# An antibody Fv against a Legionella acyl carrier protein

The surface this antibody covers on the Legionella acyl carrier protein is built from helices and their connecting loops, with aromatic side chains set among acidic and polar ones. A structure prediction model supplies every structure and outcome here; nothing has been measured.

Target: MMSEQTVCNLEQFCCKFISKELGAKQVDVQQNFDSLGLSSIQALSILSDLESALDISLPETLFWDCTNVRELTLYLSENYEQLEQKMKV

Starting Fv: VH: QVQLQESGGGLVNLGGSMTLSCVASGFTFKKYQMSWVRQTPEKTLELVAAITMFSLTTYYPDTLKGRVTISRDNAKKTLYLQMSSLNFEDTALYYCARAEPGSGALNYWGQGTTVTVSS VL: DIELTQSPPSLPVSLGDQVSISCRSSQSLLPWLGIYFFHWYLQKPGQSPKLVIYKASERASGVPDRFSGSGSGTDFTLKISRVAAEDLGLYFCSQAKPPPPTFGSGTKLEIK

Binder residues are marked HC (heavy chain) or LC (light chain), and unmarked residues belong to the target. Numbering runs sequentially along each chain, without an antibody numbering scheme.

At the outset, HC CDR2 lies against the helix bearing Glu71, Leu74, Tyr75 and Glu78, HC CDR3 meets Asp65, and the LC loops reach Asp34, Ser40 and Trp64. Each round modifies the best design so far and is compared with it.

## 1. HC G102S + LC I35T

HC Gly102 hydrogen-bonds to Asp65 through its backbone, while LC Ile35 grazes Thr61. The variant comes out far behind in the prediction, with no reliable placement on the target. A side chain at HC 102 may crowd the approach to Asp65, though either swap could be responsible.

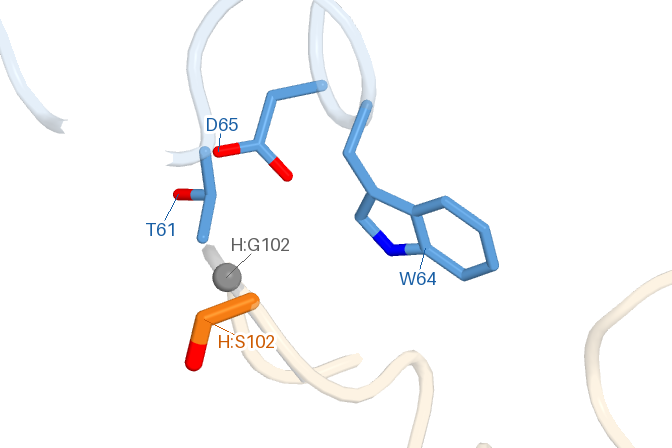
HC G102S near Thr61, Trp64 and Asp65, with old side chains gray, new ones orange and target residues blue throughout the close-ups. Each close-up shows one of several predicted models, with close polar atoms joined by dashes; the description keeps to bonds found in a majority of the models.

## 2. HC G102E + LC F37M

The same glycine changes along with LC Phe37, which rests against Trp64. The prediction puts this pair far behind and finds no convincing pose. Glutamate could repel Asp65, and methionine lacks a flat ring to lay against the tryptophan.

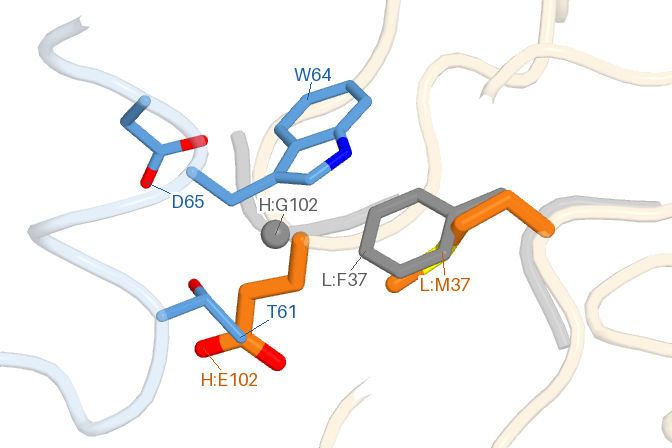
HC G102E + LC F37M beside Thr61, Trp64 and Asp65.

## 3. HC F54L + HC S103D

HC Phe54 lies against Glu71, Leu74, Tyr75 and Glu78, and its backbone bonds to Glu71. HC Ser103 only brushes Trp64. This design falls far behind, its modelled position uncertain. Leucine may cover too little of the helix, or aspartate may be unwelcome near an acidic surface.

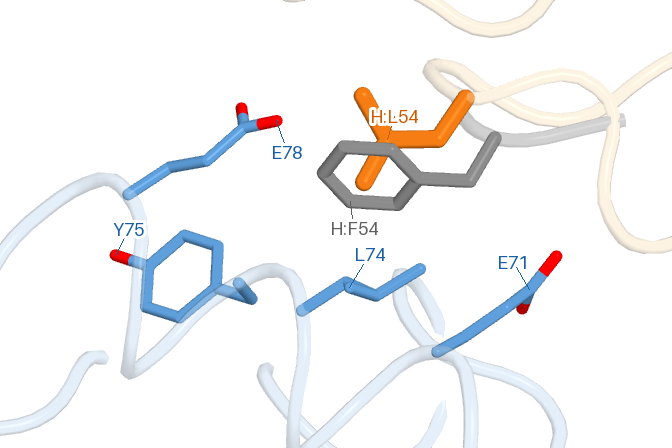
HC F54L with Glu71, Leu74, Tyr75 and Glu78.

## 4. HC L56V

HC Leu56 leans on Arg70 and Glu71. With valine, the design comes out level in the prediction and is not kept. Both contacts survive, and new ones, including a backbone hydrogen bond to Glu71, bring no clear gain. Leucine's extra carbon seems dispensable.

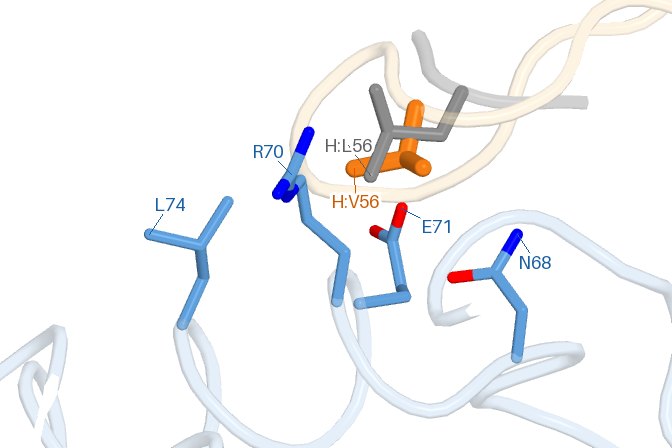
HC L56V among Asn68, Arg70, Glu71 and Leu74.

## 5. HC Q33E + HC F54M

HC Gln33 hydrogen-bonds to the backbone of Asp65, and HC Phe54 covers the helix around Tyr75. Replacing both leaves the design far behind in the prediction. The pose moves, HC Glu33 finds no stable partner, HC Met54 only skims Tyr75 and Glu78, and HC Lys30 loses its salt bridge to Glu78. Glutamate cannot donate a hydrogen bond as glutamine can, which may contribute.

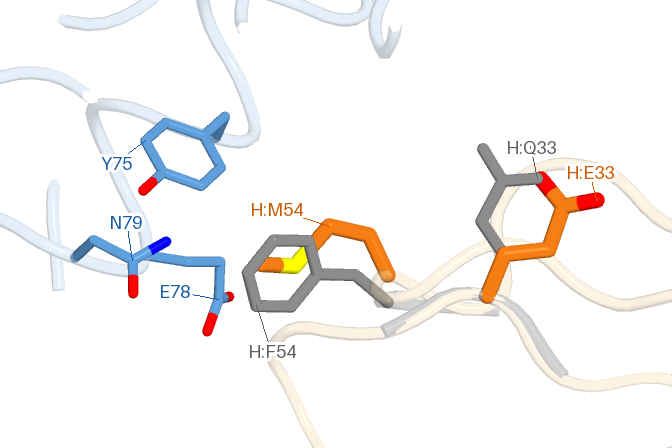
HC Q33E + HC F54M with Tyr75, Glu78 and Asn79, the old binder superposed on the new pose.

## 6. HC L56I

Isoleucine replaces the leucine that touches Arg70 and Glu71. The result is a predicted tie, so leucine stays. HC Ile56 holds those contacts, reaches Leu74 and bonds to Glu71 through its backbone. The position appears indifferent to the exact aliphatic shape.

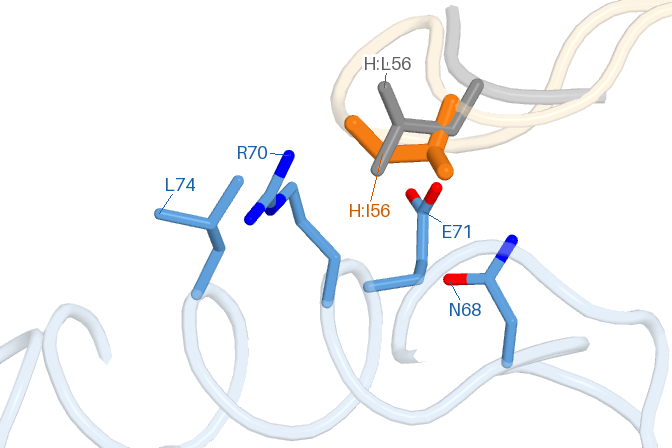
HC L56I among Asn68, Arg70, Glu71 and Leu74.

## 7. HC F54M + LC L33N

The HC Phe54 ring on the helix is exchanged together with LC Leu33, which contacts Ser40 and Leu44. The pair comes out behind in the prediction. HC Met54 retains the ring's partners, while LC Asn33 bonds to the Ser40 backbone but loses Leu44. Methionine's smaller penalty here suggests that HC Q33E added to the damage in round 5, although the companion swaps cloud the comparison.

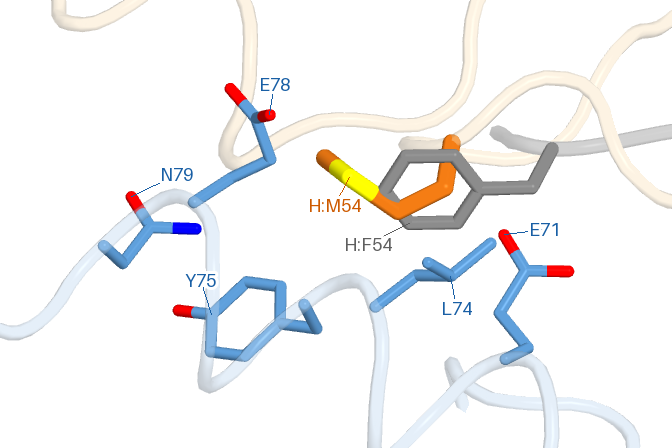
HC F54M with Glu71, Leu74, Tyr75, Glu78 and Asn79.

## 8. LC W32F

LC Trp32 spreads across Ser40, Ala43, Glu60, Thr61 and Phe63. Phenylalanine comes out neither ahead nor behind and is set aside. The modelled pose shifts, bringing the smaller ring against Phe33, Asp34 and Trp64, with a backbone hydrogen bond to Trp64. One patch is apparently traded for another of similar worth.

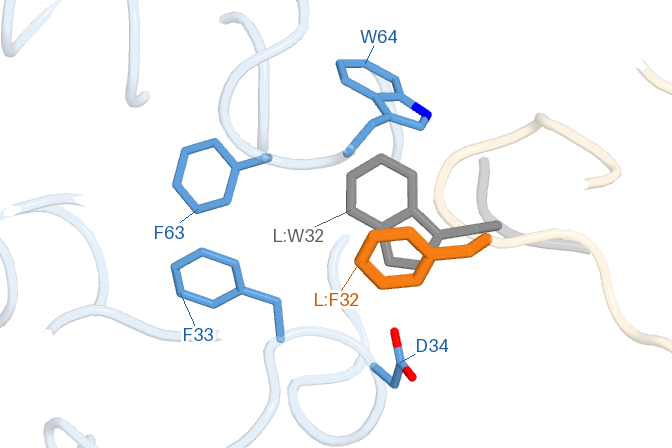
LC W32F with Phe33, Asp34, Phe63 and Trp64, the old binder superposed on the new pose.

## 9. LC W32F + LC L33M

The same tryptophan swap is joined by one at LC Leu33, the neighbor of Ser40 and Leu44. Together they come out ahead in the prediction, and both are carried forward. In a shifted pose, LC Phe32 meets Asp34, while LC Met33 nestles among Leu38, Ala43, Phe63 and Trp64. Both backbones bond to Trp64, although HC Lys30 loses its salt bridge.

Since LC W32F alone changes little, methionine makes the difference in this setting. Its flexible, unbranched chain probably suits the hydrophobic cluster.

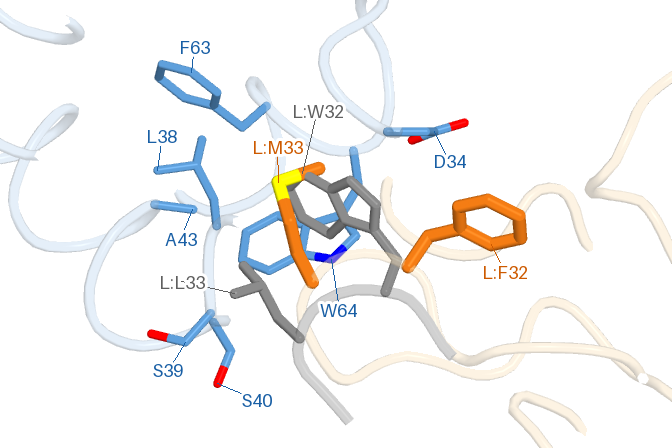
LC W32F + LC L33M with Asp34, Leu38, Ala43, Phe63 and Trp64, the old binder superposed on the new pose.

## 10. HC G102S + LC F37I

These swaps alter the glycine bonded to Asp65 and the ring lying on Trp64. The variant lands far behind in the prediction, without a dependable pose. Every replacement of HC Gly102 has fared this way, suggesting a need for its small size or backbone freedom, but each has come with a second swap.

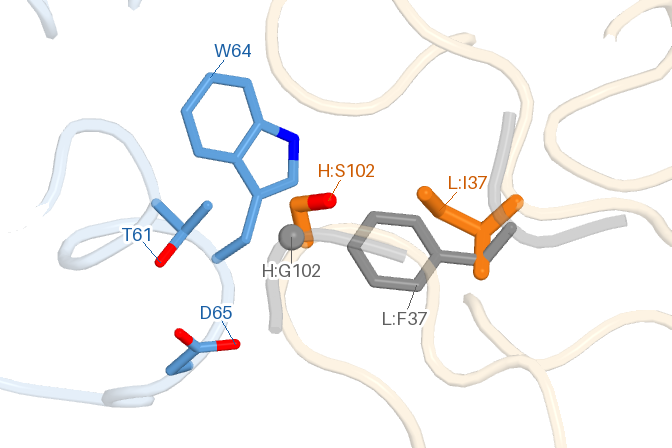
HC G102S + LC F37I beside Thr61, Trp64 and Asp65.

## 11. HC L56V + HC E100Q

HC Leu56 now touches Arg70, Glu71 and Leu74, whereas HC Glu100 has no persistent target contact. The prediction places the pair ahead, making this the best design so far. HC Val56 gives up Leu74, HC Gln100 brushes Asp65, and the backbones of HC Met53 and HC Phe54 regain bonds to Glu71. Removing a negative charge near Asp65 plausibly helps, given valine's neutral showing in round 4, but neither swap is tested alone in this design.

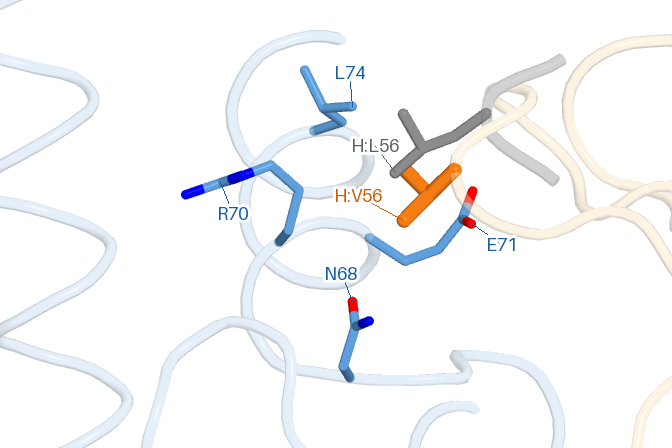
HC L56V among Asn68, Arg70, Glu71 and Leu74.

## 12. LC M33V + LC I35F

LC Met33 occupies the cluster around Phe63 and Trp64, and LC Ile35 also touches Trp64. The variant comes out far behind in the prediction. LC Val33 reaches only Leu44, LC Phe35 lies on Thr61, and LC Phe32 loses Asp34 and its bond to Trp64. Valine may be too short or phenylalanine too bulky to preserve the loop's fit.

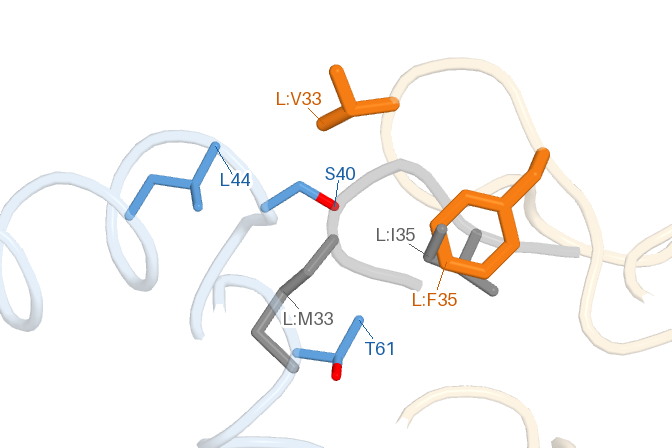
LC M33V + LC I35F with Ser40, Leu44 and Thr61, the old binder superposed on the new pose.

## 13. LC F32I + LC K97V

LC Phe32 contacts Asp34 and bonds to Trp64 through its backbone. LC Lys97 forms a salt bridge with Asp34 and a hydrogen bond to the Trp64 backbone. Changing both puts the design far behind, with no trustworthy predicted pose. Valine can make neither of lysine's polar interactions, though losing the ring may matter too.

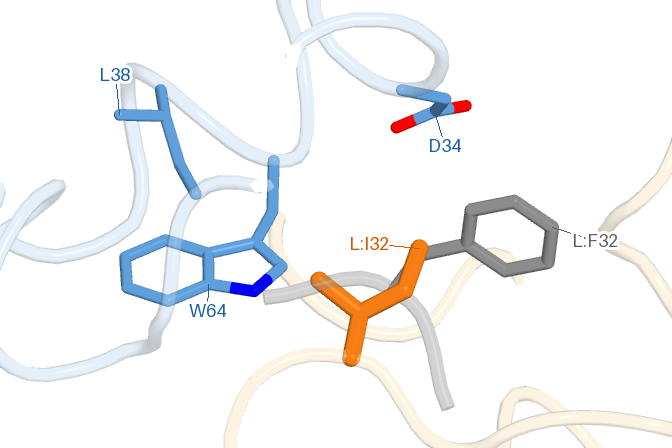
LC F32I with Asp34, Leu38 and Trp64, the variant superposed on the earlier design's pose.

## 14. HC K31N

At this stage HC Lys31 makes only glancing contact with Tyr75 and Asn79. Asparagine comes out ahead in the prediction and is retained. It settles against Tyr75 and hydrogen-bonds to Asn79. A short amide probably fits this spacing better than a long, mobile lysine.

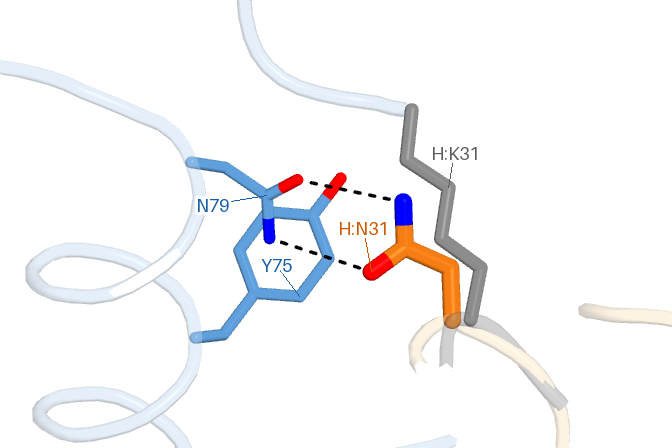
HC K31N beside Tyr75 and Asn79.

## 15. HC K30L + HC P101G

HC Lys30, again in a salt bridge with Glu78, also bonds to that residue's backbone. HC Pro101 lightly touches Thr61 and Asp65. This pair comes out far behind in the prediction. HC Leu30 merely rests on Glu78, HC Gly101 keeps the faint contacts, and HC Asn31 loses Tyr75 and Asn79. Lost polar bonds, a floppier HC CDR3 or both could explain the result.

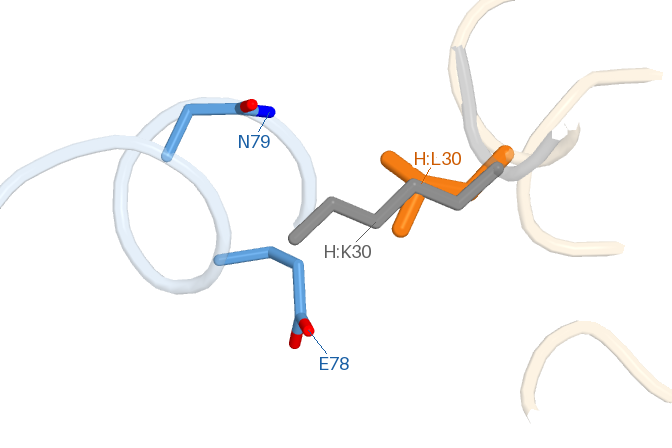
HC K30L beside Glu78 and Asn79.

## The resulting design

The best overall is the round 14 design, carrying HC K31N + HC L56V + HC E100Q + LC W32F + LC L33M. It comes out far ahead of the start in the prediction, with a confidently modelled interface.

Final Fv: VH: QVQLQESGGGLVNLGGSMTLSCVASGFTFKNYQMSWVRQTPEKTLELVAAITMFSVTTYYPDTLKGRVTISRDNAKKTLYLQMSSLNFEDTALYYCARAQPGSGALNYWGQGTTVTVSS VL: DIELTQSPPSLPVSLGDQVSISCRSSQSLLPFMGIYFFHWYLQKPGQSPKLVIYKASERASGVPDRFSGSGSGTDFTLKISRVAAEDLGLYFCSQAKPPPPTFGSGTKLEIK

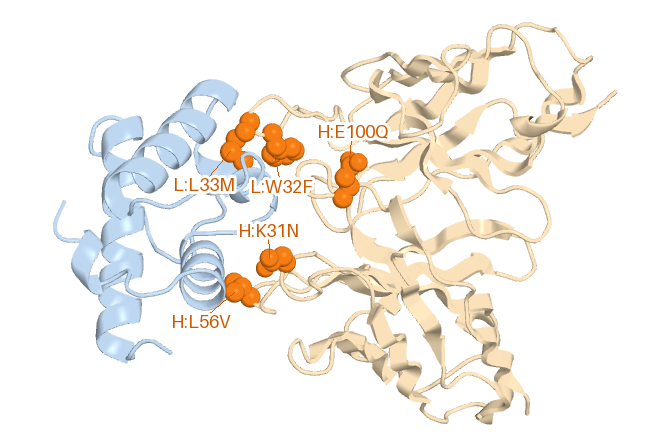
The final complex, with the target pale blue, the binder pale orange and side chains differing from the start as orange spheres.

## What this target wants

Around Trp64, the predictions favor a flexible methionine at LC 33, paired with phenylalanine at LC 32. LC Ile35 and LC Phe37 add hydrophobic cover, and LC Lys97 answers the charge of Asp34. Near Asp65, they favor glycine at HC 102 and neutral amides at HC 33 and HC 100.

Along the helix from Glu71 to Asn79, the favored arrangement has hydrogen bonds from HC CDR2 to Glu71, an aromatic ring at HC 54, a short amide at HC 31 and lysine at HC 30 for Glu78. HC 56 accepts valine, leucine or isoleucine.

The predictions discourage acidic residues near Asp65, side chains at HC 102, and removal of the rings at HC 54 and LC 37 or the lysines paired with Asp34 and Glu78. These cautions come from paired swaps, so the cost of each single change remains an inference.